# Reading an antibody interface with ribosome-binding factor A

The starting design is an antibody Fv that sits across helices and an adjoining loop of ribosome-binding factor A from Bacteroidota.

Target sequence: MDSLRTTKISRLLQKELGELFRLETQKMRGMMISVTEVRVSPDLSIARVYLSIFPEDNSKAVIKAIQERAATVRFDLGKQVGSQLRKIPELIFHLDTSISYAERIDELLRQNPTSPVSEDEEQ

Starting design: VH: QVQLVQSGAEVKKPGASVKVSCKAFGYSFTGSLMHWVRQAPGQGLEWVGWIFLVIGKTNYAQKFQGRVTMTRDTSISTAYMELSRLRSDDTAVYYCARVPWFSRGNIIWGQGTMVTVSS VL: DIQMTQSPSSVSASVGDRVTIACRASESILNELNWYQQRPGKAPQLLIYAATSLLSGVPSRFSGSGSGTDFTLTINSLQPEDFATYYCQQDYIEDWTFGGGTKLEIK

Co-folded model of the target and the binder:
Amino acid sequence: MDSLRTTKISRLLQKELGELFRLETQKMRGMMISVTEVRVSPDLSIARVYLSIFPEDNSKAVIKAIQERAATVRFDLGKQVGSQLRKIPELIFHLDTSISYAERIDELLRQNPTSPVSEDEEQ
Amino acid sequence: QVQLVQSGAEVKKPGASVKVSCKAFGYSFTGSLMHWVRQAPGQGLEWVGWIFLVIGKTNYAQKFQGRVTMTRDTSISTAYMELSRLRSDDTAVYYCARVPWFSRGNIIWGQGTMVTVSS
Amino acid sequence: DIQMTQSPSSVSASVGDRVTIACRASESILNELNWYQQRPGKAPQLLIYAATSLLSGVPSRFSGSGSGTDFTLTINSLQPEDFATYYCQQDYIEDWTFGGGTKLEIK
């Protein structure tokens, strides 16, 4: 019961946070931020958000900057899901280094099927 | 409360350079883009470029490519815009504007810096 | 570059009037349009973001509408403090572009 509910909420938050990050990064050429997983506590007080950040060489600084904006991201999230959730969890962002480079390139190509393949060669 | 305070007015001769500073108070400096916008006397607003304060990545309007350099010093929460090879038509008020990530309704502008280029 | 065409360039109006300012983008910017008010000698101040969202503290006599390429700022029942210059601005792409401005003057 709690596991099924938290799984549904985690999928909703991953989708909506993914869209928020997509909108933010489309305004900044050469950066990609993907939401790879969301883990929500059973009481809905905290959501742990796992991010894949490209290029990787600045990812620690970027994750720290995102965490400093966590209340603002939570406010925007609430505007998107407020009709579906009574309580919007606090957001804790983590760097996800488990996704291979190949998986990141595959994801980029799937999201932008008409994009030049050379984007994955600029690394 | 977030505030952006810019350096004072500058008078320069043609061919010189100017460096305008923009210091942030009361807010996380690196969680923002910093845009630079200018306004010639009696004219509209013209975008100069932006700097992503976290990593120092820049993007300049084509008109200013090769003449503008944007930098920052995160230790003192200060962004800079330097414009070289000044001409009389660079006379303008130069503004910094902070755009925080993930909230489009919270854009903060500096007070402006008048740069006058004359013989 | 996304060009922003703003009209009219100036309007003469009286306190209590309704004023409508138009802004057109050269290509679709979805709802990624901001409206600014600028008083003489002051920095621009954001009024409306995302085409229709009023910034906190902005009087309800201001409203924005439109999406895609055609956008409108409406000021109902003008007040003395509303006489200023207004700019539209797109932030759909990384390069900002501004409309040419509309100077709102007291008749």
């Amino acid at each position: 019961m709690d596991s099924l509910r938290t799984t549904k909420i985690s999928r909703l938050l991953q989708k909506e946070l993914g869209e928020l990050f997509r909108l933010e990064t489309q305004k900044m050429r050469g950066m990609m931020i993907s939401v790879t997983e969301v883990r929500v506590s059973p009481d809905l007080s905290i959501a742990r958000v796992y991010l894949s950040i490209f290029p990787e060489d600045n990812s620690k600084a970027v994750i720290k900057a995102i965490q400093e904006r966590a209340a603002t991201v939570r406010f925007d999230l609430g505007k998107q899901v407020g009709s579906q959730l009574r309580k919007i969890p606090e957001l804790i962002f983590h760097l996800d280094t488990s996704i291979s480079y190949a998986e990141r390139i595959d994801e980029l190509l799937r999201q932008n099927p008409t994009s030049p393949v050379s984007e994955d060669e600029e690394q | 409360q977030v505030q952006l305070v810019q350096s004072g007015a500058e008078v320069k001769k043609p061919g010189a350079s100017v460096k305008v500073s923009c210091k942030a108070f009361g807010y996380s400096f690196t969680g923002s883009l910093m845009h630079w916008v200018r306004q010639a006397p009696g004219q509209g607003l013209e975008w100069v470029g932006w700097i992503f304060l976290v990593i120092g990545k820049t993007n300049y309007a084509q008109k200013f490519q090769g003449r503008v350099t944007m930098t920052r010093d995160t230790s003192i929460s200060t962004a800079y815009m330097e414009l070289s090879r000044l001409r009389s038509d660079d006379t303008a008020v130069y503004y910094c504007a902070r755009v925080p990530w993930f909230s489009r309704g919270n854009i903060i502008w500096g007070q402006g810096t008048m740069v006058t280029v004359s013989s | 570059d996304i060009q922003m065409t703003q009209s009219p360039s100036s309007v003469s109006a009286s306190v209590g009037d309704r004023v409508t300012i138009a802004c057109r983008a050269s290509e679709s910017i979805l709802n990624e349009l901001n409206w600014y008010q600028q008083r003489p000698g002051k920095a621009p101040q954001l009024l409306i973001y995302a085409a229709t969202s009023l910034l906190s503290g902005v009087p309800s006599r201001f409203s924005g509408s439109g999406s895609g390429t055609d956008f409108t700022l409406t000021i109902n029942s003008l007040q003395p403090e509303d006489f200023a210059t207004y700019y539209c601005q797109q932030d759909y792409i990384e390069d900002w572009t501004f409309g040419g401005g509309t100077k709102l003057e007291i008749k």

The prefixes H: and L: mark the binder's heavy and light chains, and unprefixed residues belong to the target. Numbering runs sequentially along each chain, without an antibody numbering scheme.

The heavy-chain loops cover a nonpolar patch that includes Met28, Met31, Val62 and Ile66, bordered by Glu68 and Arg69. The light chain offers acidic side chains to Lys27 and Arg29. All structures and outcomes here are computed rather than measured, so every effect on binding is a prediction.

## Round 1: H:p.Arg98Tyr

H:Arg98, in CDR-H3, lies near the like-charged Arg69. Would tyrosine here be a gain or a loss for binding?

Neither one: predicted binding is about the same, and the starting design stays. Tyrosine makes no steady target contact, although H:Ser103 gains a hydrogen bond to Arg69. The neighbouring positive charges apparently cost little.

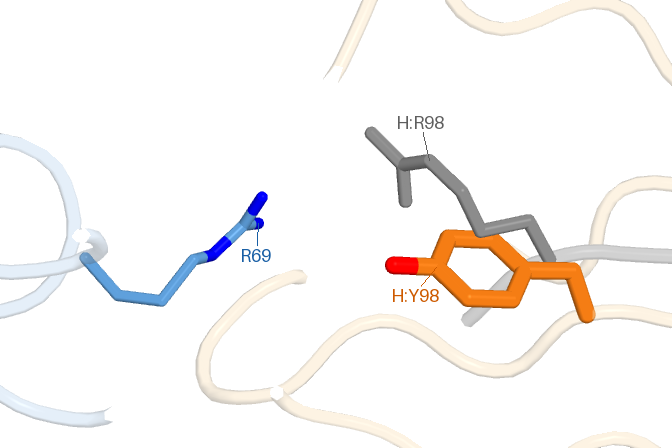
H:p.Arg98Tyr beside Arg69, with the old side chain gray, the new one orange and target residues blue. Here and below, any dashes link polar atoms that lie close in one sampled model; only those that persist from model to model count as bonds in the text.

## Round 2: H:p.Ser28Leu

H:Ser28, in CDR-H1, hydrogen-bonds to Glu68. How would you rate leucine as its replacement?

Neutral, most likely, according to the prediction, and it is not kept. Leucine rests against Glu68 instead, which seems an even trade for the hydrogen bond.

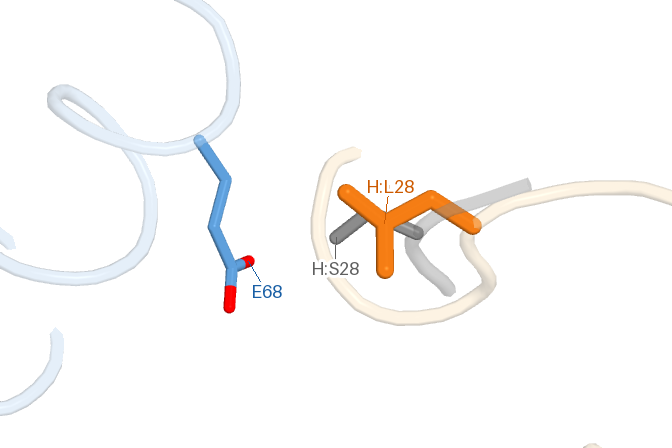
H:p.Ser28Leu beside Glu68.

## Round 3: H:p.Gly31Met

H:Gly31, in CDR-H1, only grazes Ala65 and Arg69. What effect does methionine have on binding?

A favourable one: predicted binding improves greatly, making this the best design so far. Methionine lies against Ala65, Ile66 and Arg69, probably filling space that glycine leaves empty. H:Trp101 shifts from Ile66 toward Glu24, Thr25 and Ile33, and H:Ser28 loses its bond to Glu68.

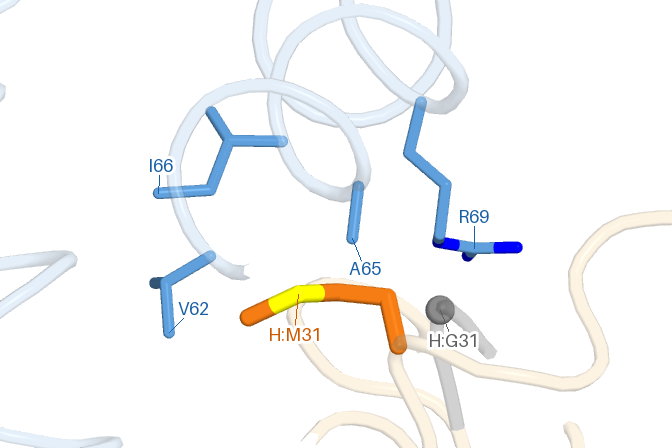
H:p.Gly31Met with Val62, Ala65, Ile66 and Arg69.

## Round 4: H:p.Trp101Leu

H:Trp101, in CDR-H3, touches Glu24, Thr25, Met28, Met31 and Ile33, and its backbone hydrogen-bonds to Arg69. How does leucine affect the bound state?

The modelled bound state is strongly destabilised, so tryptophan stays. Leucine keeps only the Met28 contact and the backbone bond. In this design, with methionine at H:31, the smaller side chain seems to find nothing to replace the ring's lost packing.

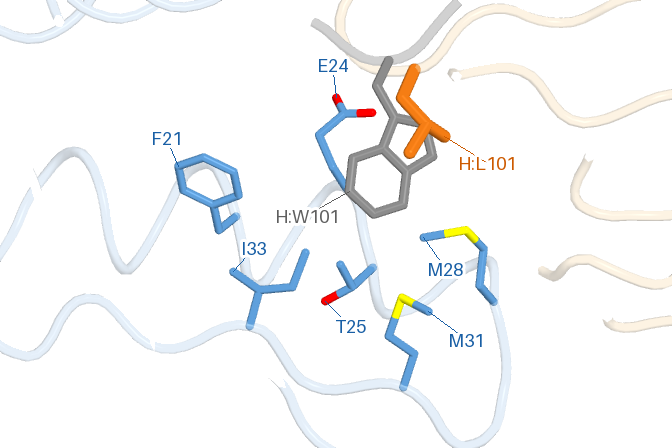
H:p.Trp101Leu with Phe21, Glu24, Thr25, Met28, Met31 and Ile33.

## Round 5: H:p.Thr30His + H:p.Phe52Tyr

H:Thr30, in CDR-H1, brushes Ala65 and Glu68, while H:Phe52, in CDR-H2, rests on Met28 and Met31. Could histidine and tyrosine cost the binder some of its grip?

Yes, the predicted grip loosens sharply, and the pair is dropped. The variant cannot be placed reliably on the target, so contacts offer no explanation. A hydroxyl may be unwelcome among the methionines, but either substitution could be responsible.

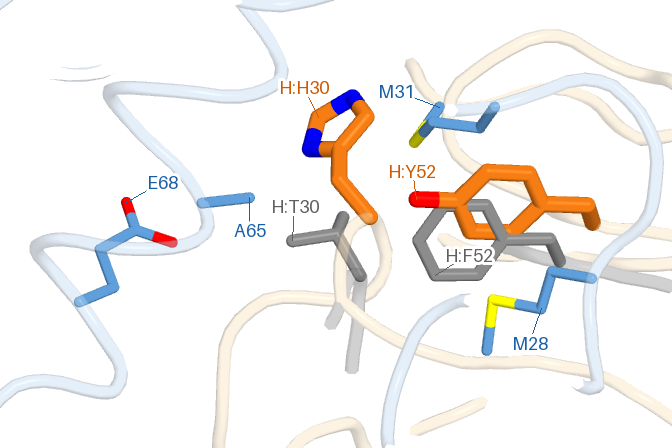
H:p.Thr30His + H:p.Phe52Tyr with Met28, Met31, Ala65 and Glu68.

## Round 6: H:p.Phe52Leu

The ring of H:Phe52 lies against Met28 and Met31. Would leucine be a gain or a loss?

A large predicted loss, so phenylalanine remains. Leucine reaches both methionines, but H:Lys57 loses a hydrogen bond to the Arg29 backbone, and H:Trp101 trades Thr25 for Ile66. A flat aromatic face may fit here more closely than a branched chain.

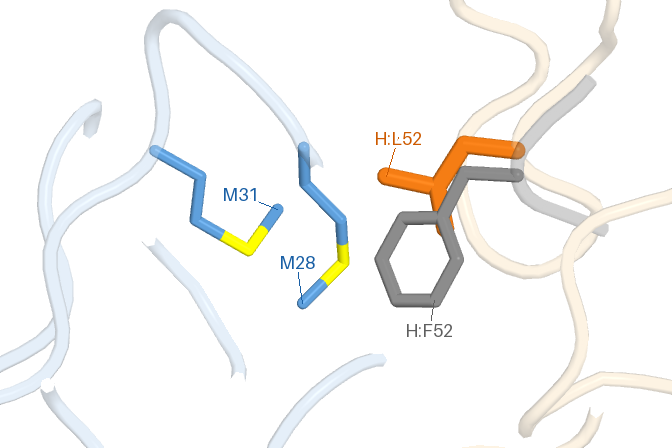
H:p.Phe52Leu with Met28 and Met31.

## Round 7: L:p.Glu94Ser

L:Glu94, in CDR-L3, lies along Arg29 and forms a salt bridge with it. How does serine rate in its place?

Beneficial, most likely: predicted binding improves, and the substitution is carried forward. Serine hydrogen-bonds to the Lys27 backbone through both its hydroxyl and its own backbone. The short side chain may let the loop settle closer, outweighing the lost salt bridge.

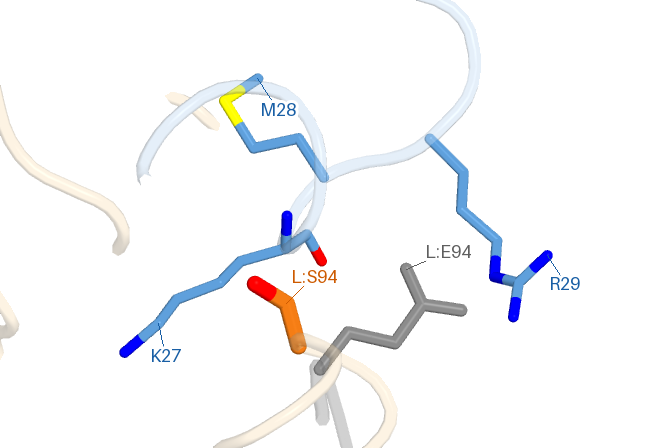
L:p.Glu94Ser with Lys27, Met28 and Arg29.

## Round 8: H:p.Phe52Asn + L:p.Ile93Leu

H:Phe52 covers Met28 and Met31, whereas L:Ile93, in CDR-L3, only skims Gln26, Lys27 and Arg29. How would you characterise the effect of asparagine and leucine together?

Unfavourable: predicted binding suffers badly, and neither is kept. No dependable pose emerges from which to read contacts. A small polar residue on the nonpolar patch is a plausible cause, but its effect is not isolated.

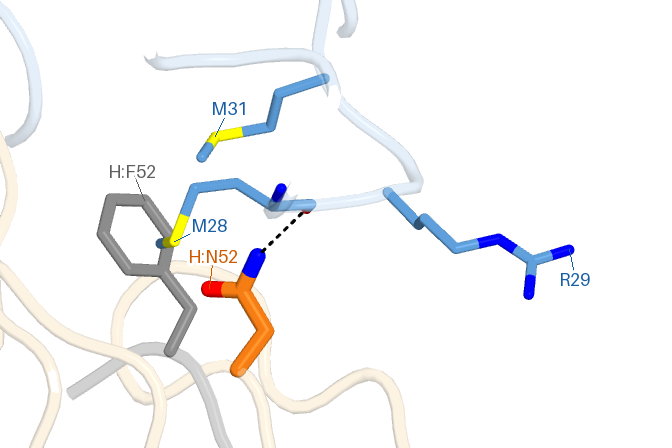
H:p.Phe52Asn with Met28, Arg29 and Met31.

## Round 9: H:p.Met31Asn + H:p.Trp101Leu

H:Met31 touches Ala65, Ile66 and Arg69, and H:Trp101 spans Glu24, Thr25, Met28, Met31 and Ile33. What do asparagine and leucine do to the bound state?

The modelled bound state is greatly stabilised, and both substitutions join the best design so far. H:Asn31 keeps contact with Ala65 and Arg69 and adds a hydrogen bond to Glu68. H:Leu101 nestles against Met28, Ala65 and Ile66, its backbone still bonded to Arg69. In CDR-H2, H:Phe52 moves from Met28 to Val62, H:Ile55 reaches Met31 and H:Lys57 reaches Gly30.

This variant differs from that of round 4 only at H:31, so asparagine is predicted to be a far better partner for H:Leu101 than methionine is. Perhaps the shorter side chain leaves Ile66 free for leucine.

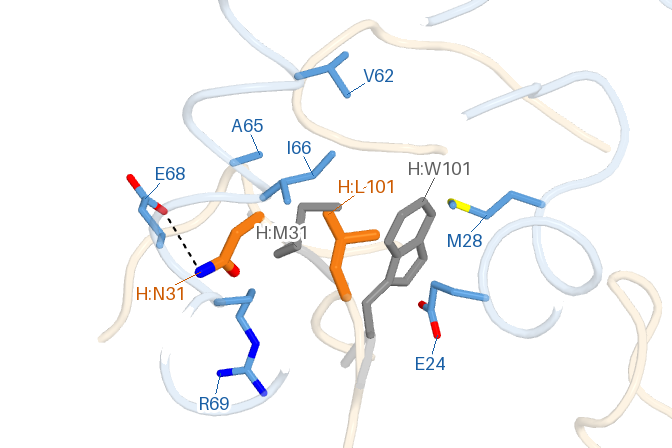
H:p.Met31Asn + H:p.Trp101Leu with Glu24, Met28, Val62, Ala65, Ile66, Glu68 and Arg69.

## Round 10: H:p.Asn31Phe + L:p.Asp95Lys

H:Asn31 touches Ala65 and Arg69 and bonds to Glu68, while L:Asp95, in CDR-L3, forms a salt bridge with Arg29. Could phenylalanine and lysine weaken the grip?

Yes, the computed grip is much looser, and the pair is set aside. Phenylalanine covers Ala65, Ile66 and Arg69 without the Glu68 bond, lysine finds no steady partner, and the CDR-H2 contacts gained in round 9 disappear. Crowding beside H:Leu101, positive charge near Arg29, or both may be responsible.

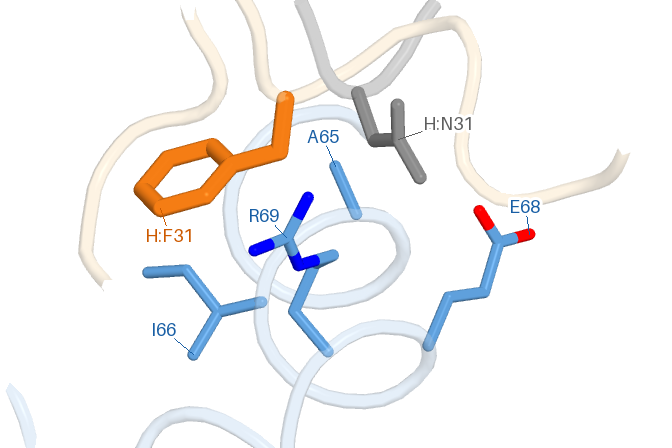
H:p.Asn31Phe with Ala65, Ile66, Glu68 and Arg69.

## Round 11: L:p.Asn31Asp + L:p.Asp95Ser

L:Asn31, in CDR-L1, has no lasting target contact, and L:Asp95 pairs with Arg29. Would aspartate and serine, respectively, bring a gain or a loss?

Neither one is predicted, and the best design so far stands. Neither new residue holds on to the target, and H:Asn59 loses its bond to Arg29, though L:Ser94 gains one to that residue's backbone. The salt bridge appears dispensable, at least in this pairing.

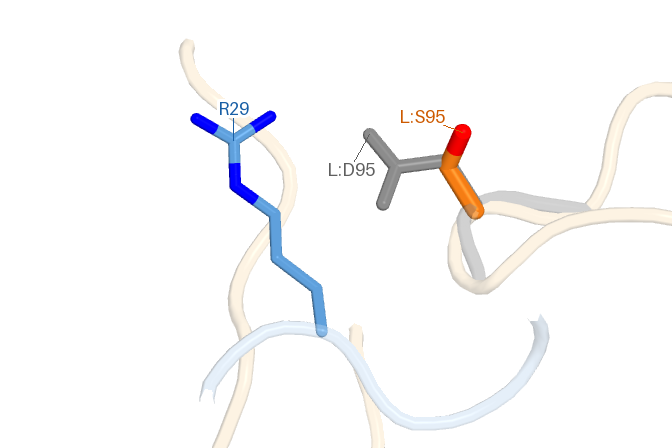
L:p.Asp95Ser beside Arg29.

## Round 12: H:p.Phe52Met

H:Phe52 now sits against Met31 and Val62. How would you rate methionine here?

Harmful, most likely: the predicted loss is large, and phenylalanine stays. Methionine touches the same residues, but CDR-H3 gives up contacts with Ile66, Arg69 and Thr72. As round 6 also suggests, being nonpolar seems insufficient, and the rigid ring may help seat the surrounding loops.

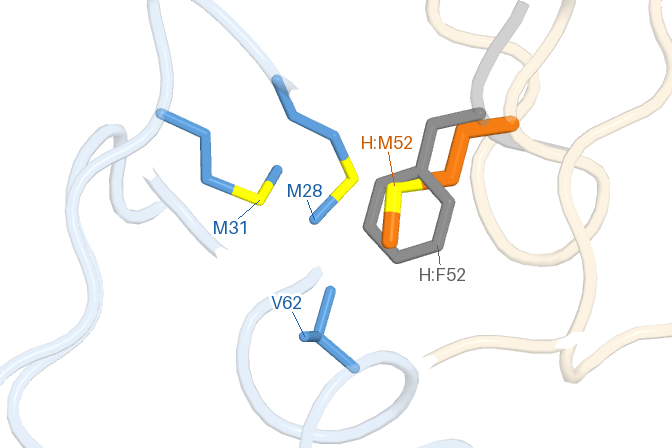
H:p.Phe52Met with Met28, Met31 and Val62.

## Round 13: H:p.Lys57Arg

H:Lys57, in CDR-H2, lies across Gly30 and Met31. What effect does arginine have?

A neutral one: predicted binding is essentially unaltered, so lysine is retained. Arginine preserves the charge and the packing, and its added hydrogen bond to the Gly30 backbone may merely replace one with water.

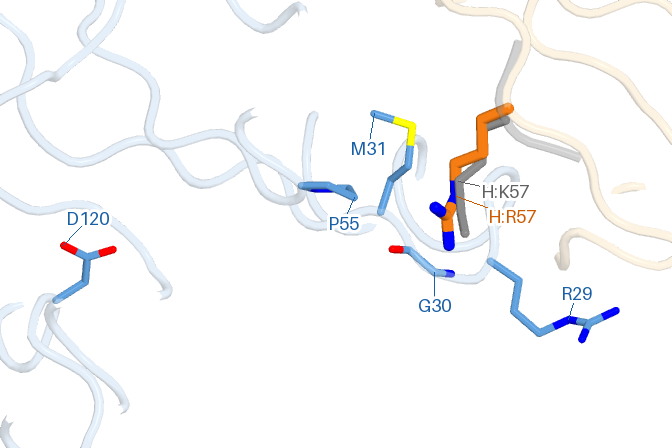
H:p.Lys57Arg with Arg29, Gly30, Met31, Pro55 and Asp120.

## Round 14: H:p.Leu101Gln

H:Leu101 fits against Met28, Ala65 and Ile66. How does the bound state respond to glutamine?

It is strongly destabilised in the prediction, and leucine stays. Glutamine keeps the backbone bond to Arg69 but leaves the nonpolar residues for Glu24, while H:Asn31 loses its bond to Glu68. The amide is probably too polar to be buried where leucine sits.

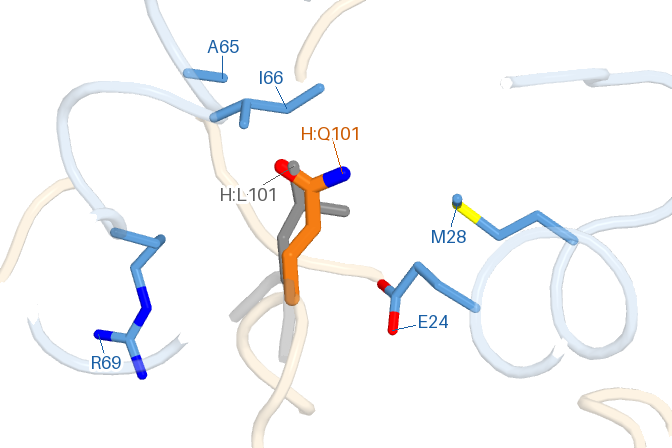
H:p.Leu101Gln with Glu24, Met28, Ala65, Ile66 and Arg69.

## Round 15: H:p.Asn59Ser

H:Asn59, in CDR-H2, leans on Arg29 and hydrogen-bonds to it. Could serine cost some grip?

No, the predicted grip stays much as before, and the substitution is not adopted. Serine keeps the hydrogen bond, and H:Trp50 now touches Arg29, possibly making up for the lost packing.

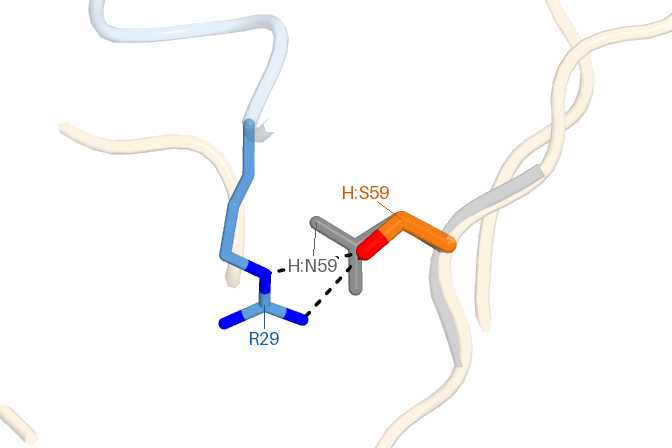
H:p.Asn59Ser beside Arg29.

## Round 16: H:p.Phe102Ile + L:p.Tyr92Phe

H:Phe102, in CDR-H3, sits among Leu20, Phe21, Glu24 and Val73, with backbone bonds to Glu24 and Arg69. L:Tyr92, in CDR-L3, rests on Gln26 and bonds to it through its own backbone. Are isoleucine and phenylalanine a gain or a loss?

A large computed loss, so neither is carried forward. Isoleucine keeps the same neighbours but loses the Arg69 bond, while L:Phe92 retains only its backbone bond. Isoleucine may fill the hollow less well, though the two effects cannot be separated.

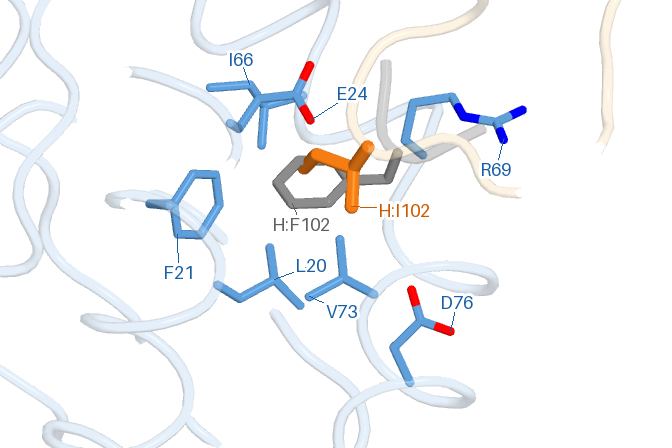
H:p.Phe102Ile with Leu20, Phe21, Glu24, Ile66, Arg69, Val73 and Asp76.

## Round 17: H:p.Val54Trp

H:Val54, in CDR-H2, touches Ala61. How does tryptophan rate as a replacement?

Harmful, most likely, by a wide predicted margin, and valine stays. The variant has no trustworthy pose, so its contacts are unknown. The large ring may simply lack room against the helix.

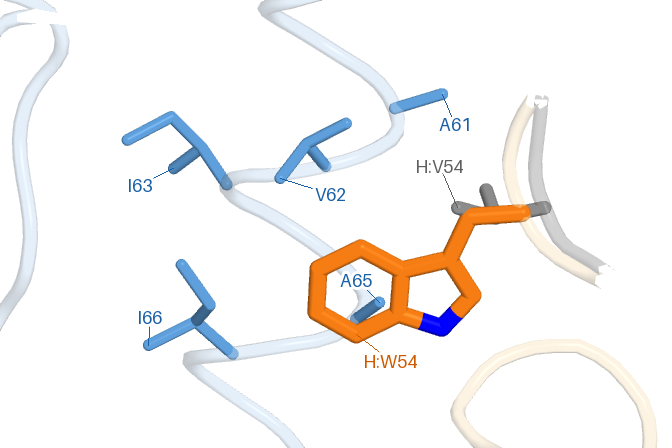
H:p.Val54Trp laid onto the earlier design's pose, with Ala61, Val62, Ile63, Ala65 and Ile66.

## The best design and what this target wants

The best design overall carries H:p.Gly31Asn + H:p.Trp101Leu + L:p.Glu94Ser. It is predicted to bind far better than the start, with a confidently modelled interface.

Final design: VH: QVQLVQSGAEVKKPGASVKVSCKAFGYSFTNSLMHWVRQAPGQGLEWVGWIFLVIGKTNYAQKFQGRVTMTRDTSISTAYMELSRLRSDDTAVYYCARVPLFSRGNIIWGQGTMVTVSS VL: DIQMTQSPSSVSASVGDRVTIACRASESILNELNWYQQRPGKAPQLLIYAATSLLSGVPSRFSGSGSGTDFTLTINSLQPEDFATYYCQQDYISDWTFGGGTKLEIK

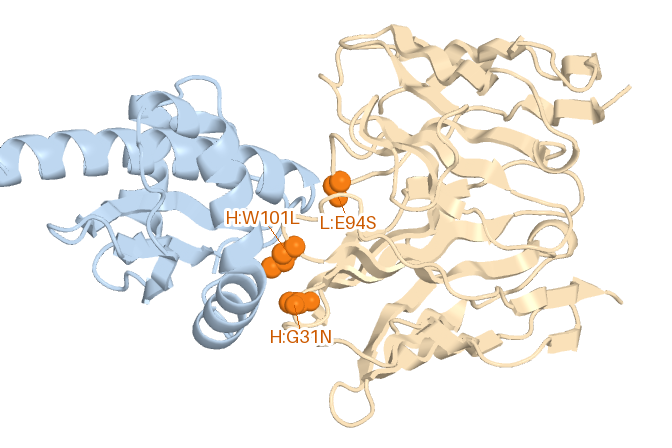
The whole final complex, with the target pale blue, the binder pale orange and side chains that differ from the start as orange spheres.

The predictions favour a closely fitted nonpolar centre: leucine at H:101 against Met28, Ala65 and Ile66, paired with asparagine at H:31 bonding to Glu68. They prefer phenylalanine at H:52, over Met31 and Val62, and compact valine at H:54. Phenylalanine at H:102 also looks worth keeping, though it is only ever changed as part of a pair.

At the polar edge, they favour serine at L:94, while L:Glu32 and L:Asp91 pair with Lys27 and H:Arg104 with Asp76, salt bridges that no round tests. Conservative substitutions at H:57 and H:59 make little predicted difference.

The predictions disfavour losing the ring at H:52, a bulky ring at H:54, a polar amide at H:101, and leucine at H:101 alongside methionine at H:31. Those last two positions are best chosen together.